# Reshaping a nanobody against a Pseudomonas cation transporter

The target was a cation transporter from Pseudomonas, or possibly one domain of it.

Target sequence: MRLHELPLAVQAGQVKSLELISLEGGTYILTAVTAGNPLSVKDDNGVVLRLRSVEHARDLLQGVPELPFQLVHAEAHDQMCGMPPAASEPLRVPIAMRSAW

Starting nanobody, numbered sequentially along the chain: QVQLVESGGGSVQPGESLRLSCQASGRNIIIIEAAWYRQAPGKQRELVARILILGSAYYGDSAWGRFTISRDNTRNTVYLQMTSLNVEDTAVYYCNGEILNLDSDEPPQEYWGRGTQVTVSS

Co-folded model of the target and the binder:
């Protein structure tokens, strides 16, 4: 799903929540959770957006109606990028979609 | 340079299983998304399966219920477990990946493997 499509998709109720996934090196990516399959949020060229911070994500999402927003750690240790055996799921932490300003 | 290398293809009989592997070579990389595509002679390339970074997977119509995509991020490897194979599964299977280079500020880039042949015949 392209970033520019996200406001209308949220307004139409197609997107249930957003996940900001933290990767190694302070890099983040954004996933839209739908009733169906989750979708990566992409730039206008169809490439997954690379974000540098939670605030960078909030800035890009200013035009998107508010909805549940979660931080997910997928780093190599406790927040692995891969799926370990079934007993281990990444933690999802609710966060504000708008900065305190 | 990042390369995707498929393996595990071969010839099998109907009803048998194969496991394809796709290894991403490169230093300090993350596979953001990966997919298997296939192309039979005279047909268009079609999506077989896709997997996201947290392990959510979805499948094309031809793979539904028979194939499983998985990933091992410690080995930078993506798998396709194929079961109940039939003649219509004969194709070249291609690995596709969107890969982030942690040593660079560039966005993730798309890569394709050269493909591995799967042949199902009695």
């Amino acid at each position: 799903m392209r970033l520019h499509e996200l406001p209308l998709a949220v307004q139409a109720g197609q997107v249930k929540s957003l996940e900001l996934i933290s990767l190694e090196g302070g890099t983040y990516i954004l996933t839209a959770v739908t009733a169906g399959n989750p979708l990566s949020v992409k730039d206008d060229n169809g490439v997954v957006l690379r974000l540098r911070s939670v605030e960078h994500a909030r800035d890009l999402l200013q035009g998107v109606p508010e909805l549940p927003f979660q931080l997910v750690h997928a780093e190599a240790h406790d927040q692995m990028c891969g799926m370990p055996p079934a007993a281990s799921e990444p933690l999802r932490v609710p966060i504000a979609m708008r900065s305190a300003w | 340079q990042v390369q995707l290398v498929e393996s595990g293809g071969g010839s099998v009989q109907p009803g048998e299983s194969l496991r394809l592997s796709c290894q991403a070579s490169g230093r300090n990389i993350i596979i953001i998304e990966a997919a298997w595509y296939r192309q039979a002679p005279g047909k268009q390339r079609e999506l077989v399966a896709r997997i996201l970074i947290l392990g959510s997977a979805y499948y094309g119509d031809s793979a539904w219920g028979r194939f499983t995509i998985s990933r091992d991020n410690t080995r930078n490897t993506v798998y396709l477990q194929m079961t109940s194979l039939n003649v219509e599964d004969t194709a070249v299977y291609y690995c596709n990946g969107e890969i982030l280079n942690l040593d660079s500020d560039e966005p993730p880039q798309e890569y394709w493997g050269r493909g591995t042949q799967v042949t199902v015949s009695s």

All structures and binding outcomes here are predictions, with no experimental measurements behind them.

## The loops around target R50 and P38

The first mutant carried L100T, in CDR3, where the leucine lay against target T27 and R50. It was predicted to bind about as tightly as its parent, the starting design, which was retained. T100 formed a hydrogen bond to target R50, which may have offset the lost hydrophobic packing.

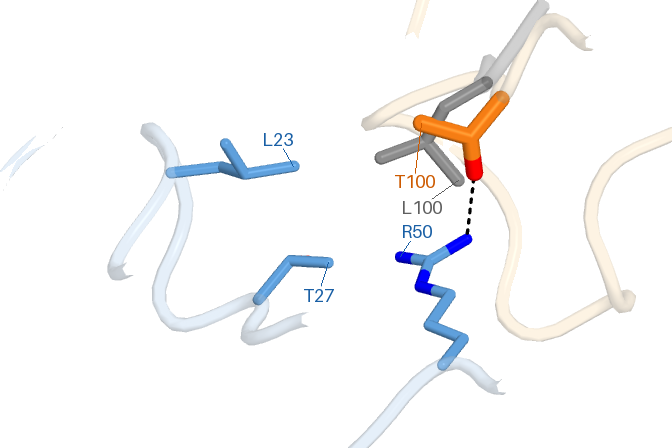
L100T beside target L23, T27 and R50, with the old side chain gray, the new one orange and target residues blue. In every panel, a dashed line is a polar contact in that particular model; a bond that most other predictions lack is treated as absent in the text.

I32K+Y58E+L102Y altered every CDR: I32 had touched target I29 and V48, Y58 target N37, and L102 target E24. The combination seemed to diminish predicted affinity greatly. No reliable complex emerged; placing lysine on a hydrophobic patch was one plausible cause, though the changes were not separated.

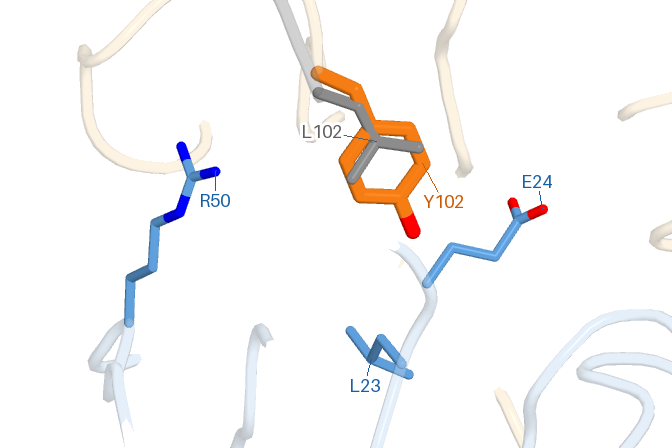
L102Y laid onto the parent's pose, near target L23, E24 and R50.

L52F enlarged a CDR2 residue that rested on target P38. With it in place, computed binding stayed about level, and the change was not kept. F52 also reached target N37, but losses elsewhere, including E98's hydrogen bond to the target V48 backbone, perhaps cancelled that gain.

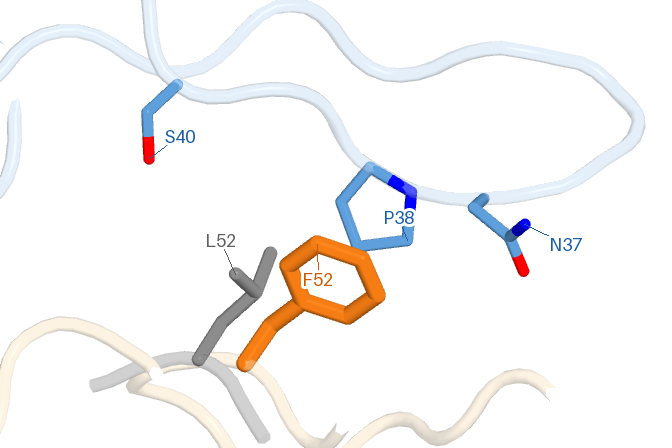
L52F with target N37, P38 and S40.

In I30R+L54N+P107V, I30 had contacted target L23, L54 had nestled among target I21, V72 and A74, and P107 had grazed target V47. Our calculations indicated that the set was roughly neutral toward complex formation, so the parent stayed. R30 formed salt bridges with target E24 and E75, N54 hydrogen-bonded to target E19, and V107 leaned on target V47. These gains may have balanced the loss of leucine's hydrophobic contacts.

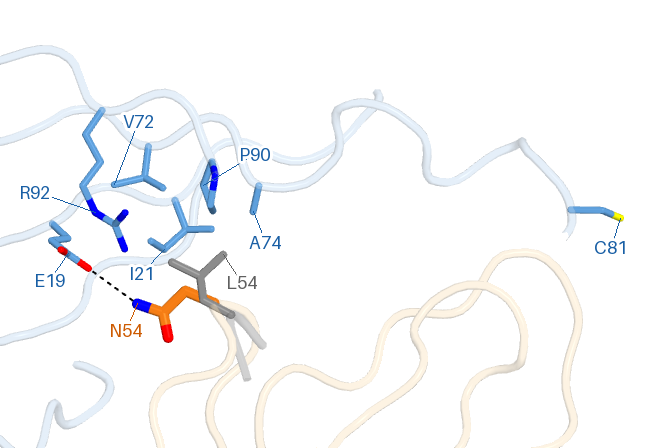
L54N among target E19, I21, V72 and A74.

## CDR2 along target N37 and P38

S56T+Y58D+L100F replaced S56 and Y58, which lay on target P38 and N37 respectively, and L100, beside target T27 and R50. The result was predicted to be a far looser binder than the parent. It could not be placed dependably on the target. As in the earlier Y58E mutant, an acid had replaced the aromatic ring, a suggestive but unproven cause.

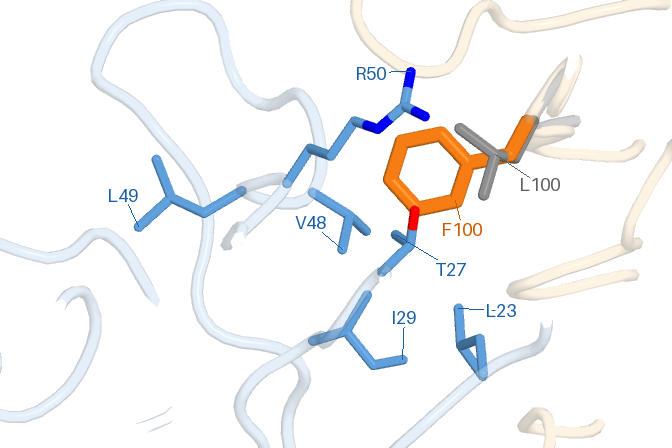
L100F near target T27, I29, V48 and R50.

S56L alone replaced the small serine next to target P38. It appeared to reduce modelled affinity. L56 still touched that proline, and binder E33 gained contact with target V48, so the contacts did not explain the decline.

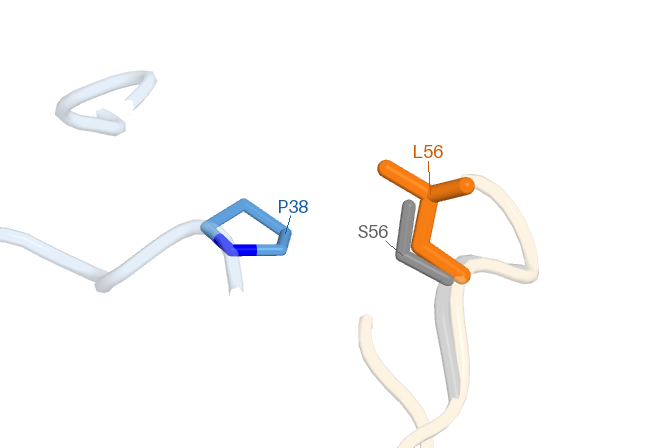
S56L beside target P38.

L54A+Y58F+N101Y changed the leucine against target I21, V72 and A74, the tyrosine on target N37, and an asparagine that skimmed target R50. With these in place, predicted binding fell steeply. No trustworthy pose remained. Alanine may have left the hydrophobic patch poorly covered, but either companion could have contributed.

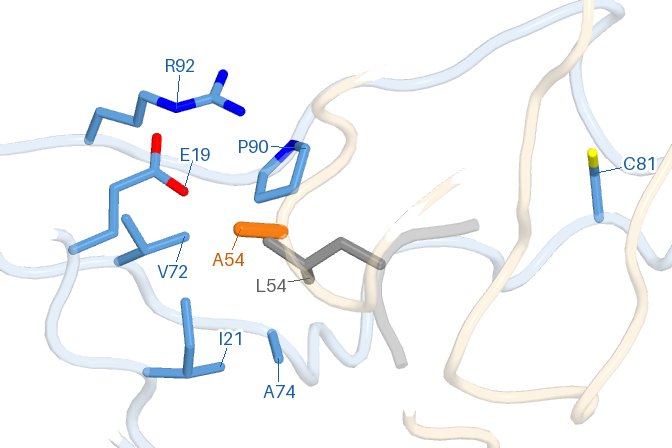
L54A with target I21, V72, A74 and P90.

A57S+Y58H+L100F involved A57, marginally touching target N37, Y58, resting on that residue, and L100, against target T27 and R50. The calculations indicated that it disfavored complex formation. H58 added a hydrogen bond to target N37 and F100 kept leucine's partners, while binder I53 lost target L23. An extra hydrogen bond was thus no guarantee of improvement.

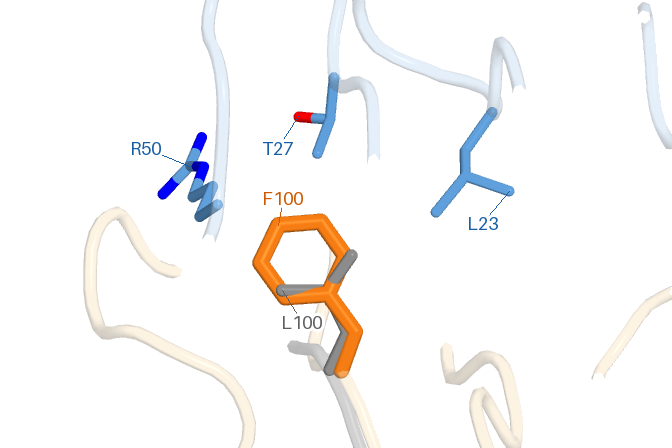
L100F with target L23, T27 and R50.

## Polar contacts at target K42 and R50

E33S+S104Y+P108L removed CDR1's glutamate, which had a hydrogen bond to target S40 and a salt bridge to target K42. S104 had made a backbone hydrogen bond to target R50, and P108 had touched target V47. This mutant was computed to bind much more loosely than the parent. Its pose was unresolved, and losing the glutamate's polar anchoring was a reasonable suspect, though never tested alone.

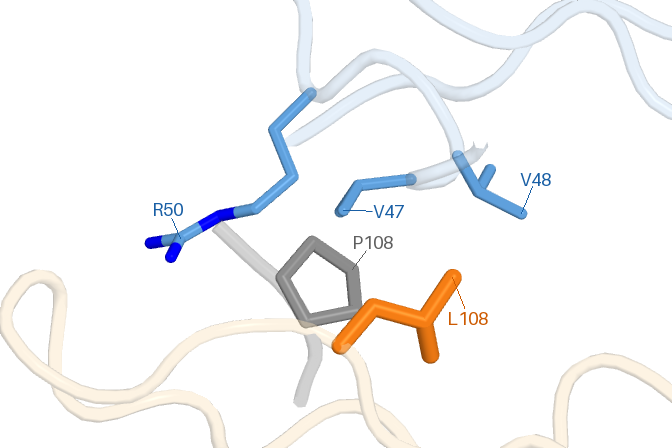
P108L near target V47, V48 and R50.

S104Q changed only the serine whose backbone bonded to target R50. It seemed to leave predicted affinity intact and was not carried forward. Q104 preserved the bond, probably because a main-chain interaction depends little on the side chain.

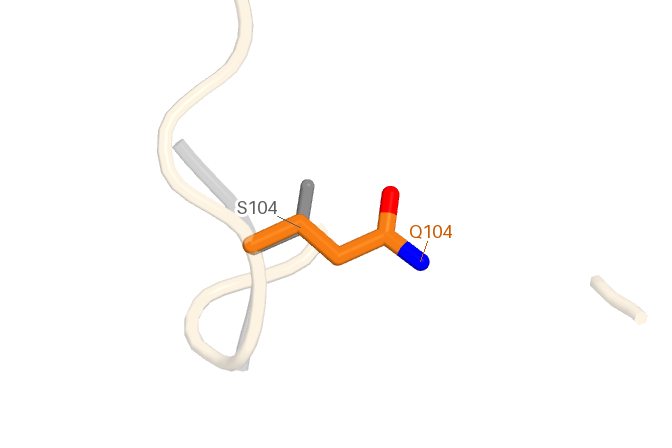
S104Q, with no target residue close enough to be drawn.

## The hydrophobic surface around target I21, L23 and I29

I53R put a charged residue where CDR2's isoleucine met target I21, L23 and I29. With arginine there, modelled binding dropped sharply. No convincing complex was found, presumably because these nonpolar residues offered nothing to repay stripping water from a charge.

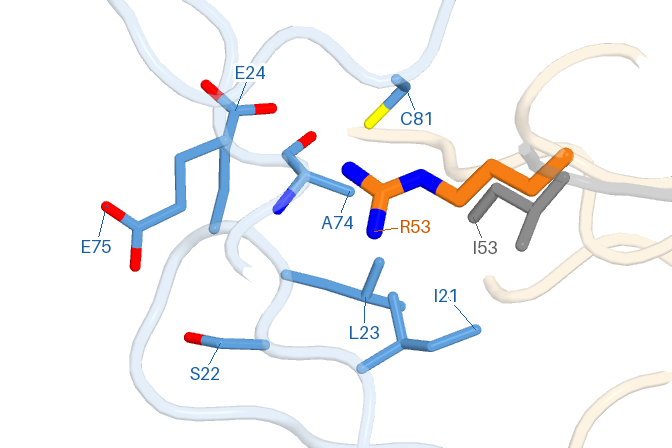
I53R laid onto the parent's pose, near target I21, L23, E24 and A74.

I53Y put an aromatic ring at the same site, against target I21, L23 and I29. Our calculations indicated that it favored complex formation, and this mutant became the parent. Y53 touched target I21 and L23 but not I29, while binder E98 gained target V47. The broad, uncharged ring probably suited this surface better than isoleucine or arginine.

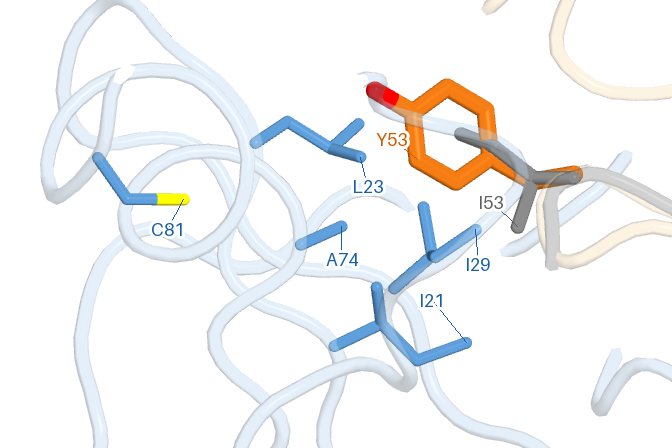
I53Y among target I21, L23, I29 and A74.

Y53K+Y58E+E98R replaced the new tyrosine on target I21 and L23, along with Y58, which touched target N37 and bonded to the target P38 backbone. E98 had contacted target V47 and the V48 backbone. The outcome was a far weaker predicted binder than the parent, with no credible pose. Lysine at 53 echoed the arginine result, and R98 might have repelled target K42, but neither effect was isolated.

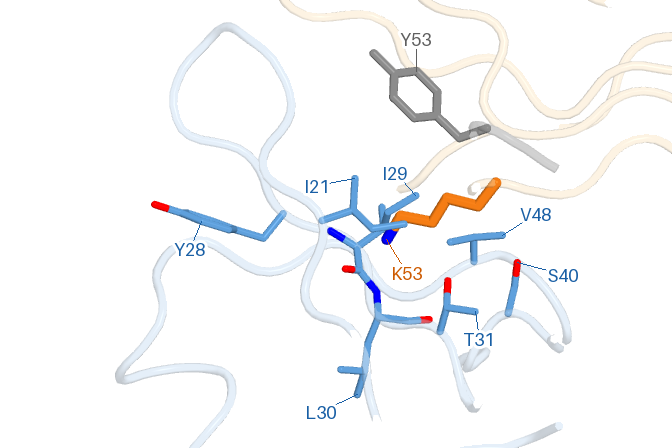
Y53K laid onto the parent's pose, near target I21, I29, S40 and V48.

L54Y+S56E+S104A altered L54 on target I21 and V72, S56 on target P38, and S104, backbone-bonded to target R50. Together they appeared to cut computed affinity severely. Y54 added target H73 and P90 and bonded to the backbones of target S22 and A74, while A104 kept its bond. However, the nanobody shifted, E56 left target P38, and E33 lost its salt bridge to target K42. Local gains had plausibly come at the expense of the overall fit.

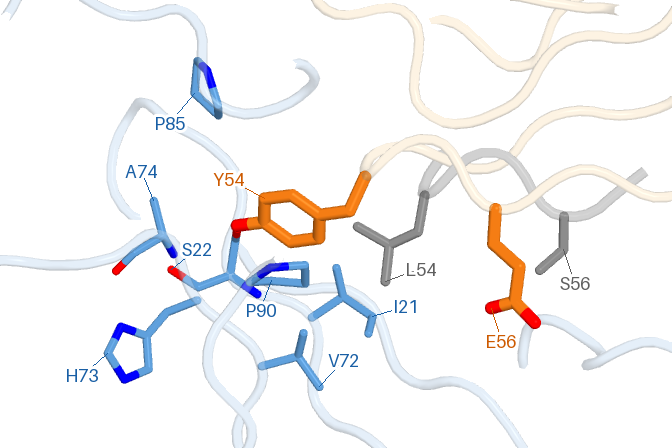
L54Y+S56E with target I21, S22, V72, H73, A74 and P90.

## CDR1 and CDR3 across target V48, R50 and E24

I32F+L100W+P108Y introduced aromatic rings where I32 met target I29 and V48, L100 met target T27 and R50, and P108 brushed target V47, V48 and R50. With all three in place, predicted binding fell a long way. The complex could not be modelled with confidence; the combined bulk may have crowded this region.

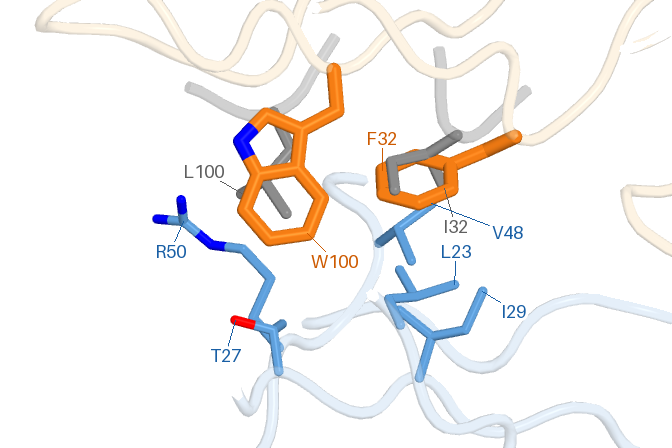
I32F+L100W near target T27, I29, V48 and R50.

L100E substituted an acid for the leucine against target T27 and R50. The calculations indicated that it strongly disfavored complex formation. Yet E100 formed a salt bridge with target R50, although it lost T27, and other contacts appeared elsewhere. Since neutral threonine had been tolerated without touching target T27, the cost of partly burying a charge was the likelier explanation.

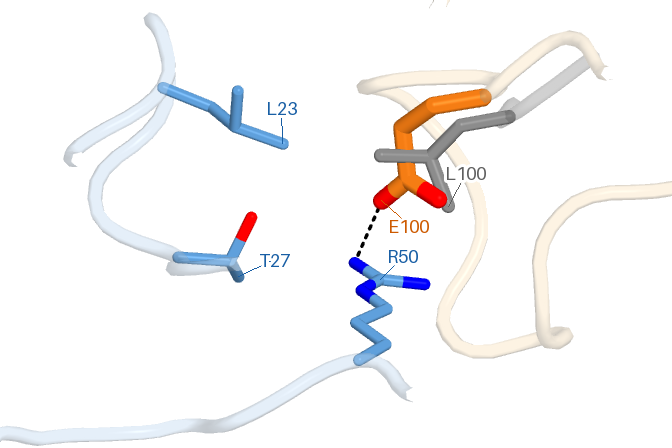
L100E beside target L23, T27 and R50.

I30R, now alone, replaced the CDR1 isoleucine lying against target L23 and E24. The mutant was predicted to bind more tightly than the parent and took its place. R30 formed salt bridges with target E24 and E75; Y53 also gained target I29, and E98 paired with target K42. Charge complementarity probably helped, a benefit that companion changes or the different parent may have masked earlier.

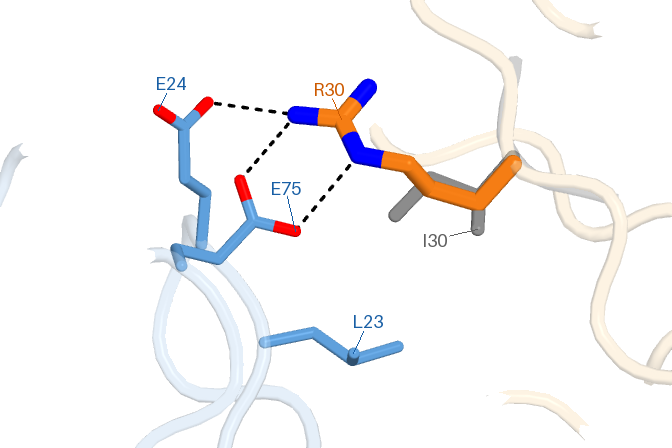
I30R with target L23, E24 and E75.

E98D+L102R+P108V reworked CDR3, where E98 engaged target K42, V47 and the V48 backbone, L102 touched target T27, and P108 touched target V48. The set seemed to enhance predicted affinity and was carried forward. D98 kept glutamate's interactions and added packing against target V48, V108 met target V47, and R102 took over the salt bridge to target E24 from R30. A closer CDR3 fit may have outweighed some lost CDR2 packing and the approach of binder R50 to the like-charged target K42, though no single change could be credited.

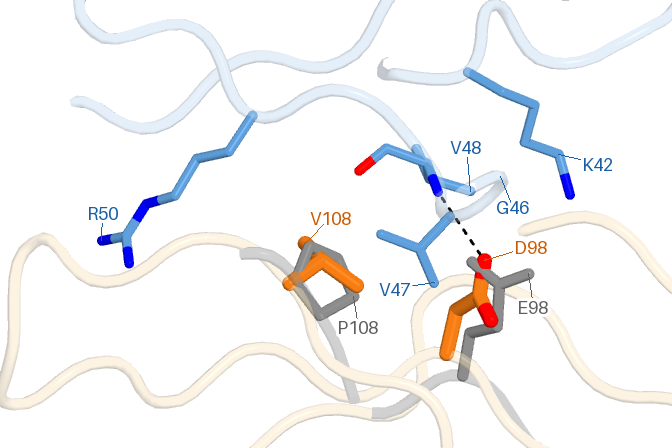
E98D+P108V near target K42, V47, V48 and R50.

D105G removed a CDR3 side chain that only grazed target R50. With glycine in place, computed binding held roughly steady, and the parent was retained. G105 remained just as peripheral, suggesting that the aspartate contributed little.

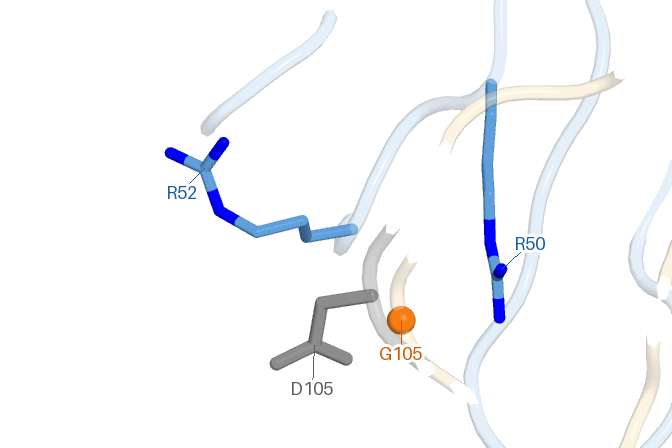
D105G near target R50 and R52.

## What the target wants from a binder

The best design carried I30R+I53Y+E98D+L102R+P108V. It was predicted to bind far better than the starting nanobody, through a confidently modelled interface.

Final sequence: QVQLVESGGGSVQPGESLRLSCQASGRNIRIIEAAWYRQAPGKQRELVARILYLGSAYYGDSAWGRFTISRDNTRNTVYLQMTSLNVEDTAVYYCNGDILNRDSDEPVQEYWGRGTQVTVSS

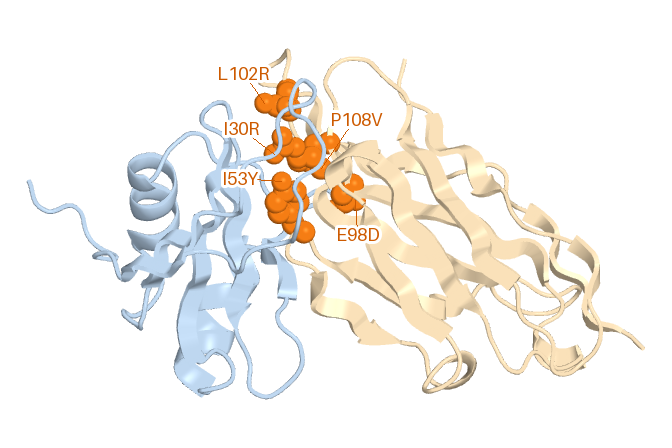
The whole final complex, with the target pale blue, the binder pale orange and side chains that differ from the start as orange spheres.

The predictions favored uncharged packing residues over the target's hydrophobic surface: tyrosine at binder position 53 against target L23, I29 and A74, with I32 on target I29 and V48 and L54 on target I21 and P90. Binder L52, a small S56 and Y58 covered target P38 and its surroundings. Position 100 suited a modest, neutral side chain such as leucine or threonine.

Around that packing, the favored design matched charges: acids at 33 and 98 for target K42, and arginines at 30 and 102 toward the acidic region around target E24. Binder V108 rested on target V47, while S104 and E106 held target R50 through backbone hydrogen bonds.

The predictions argued against positive charge at 53, negative charge at 100 and leucine at 56. Replacing I32, E33 or Y58 also always went with poorer predicted binding, although each was changed only in combination.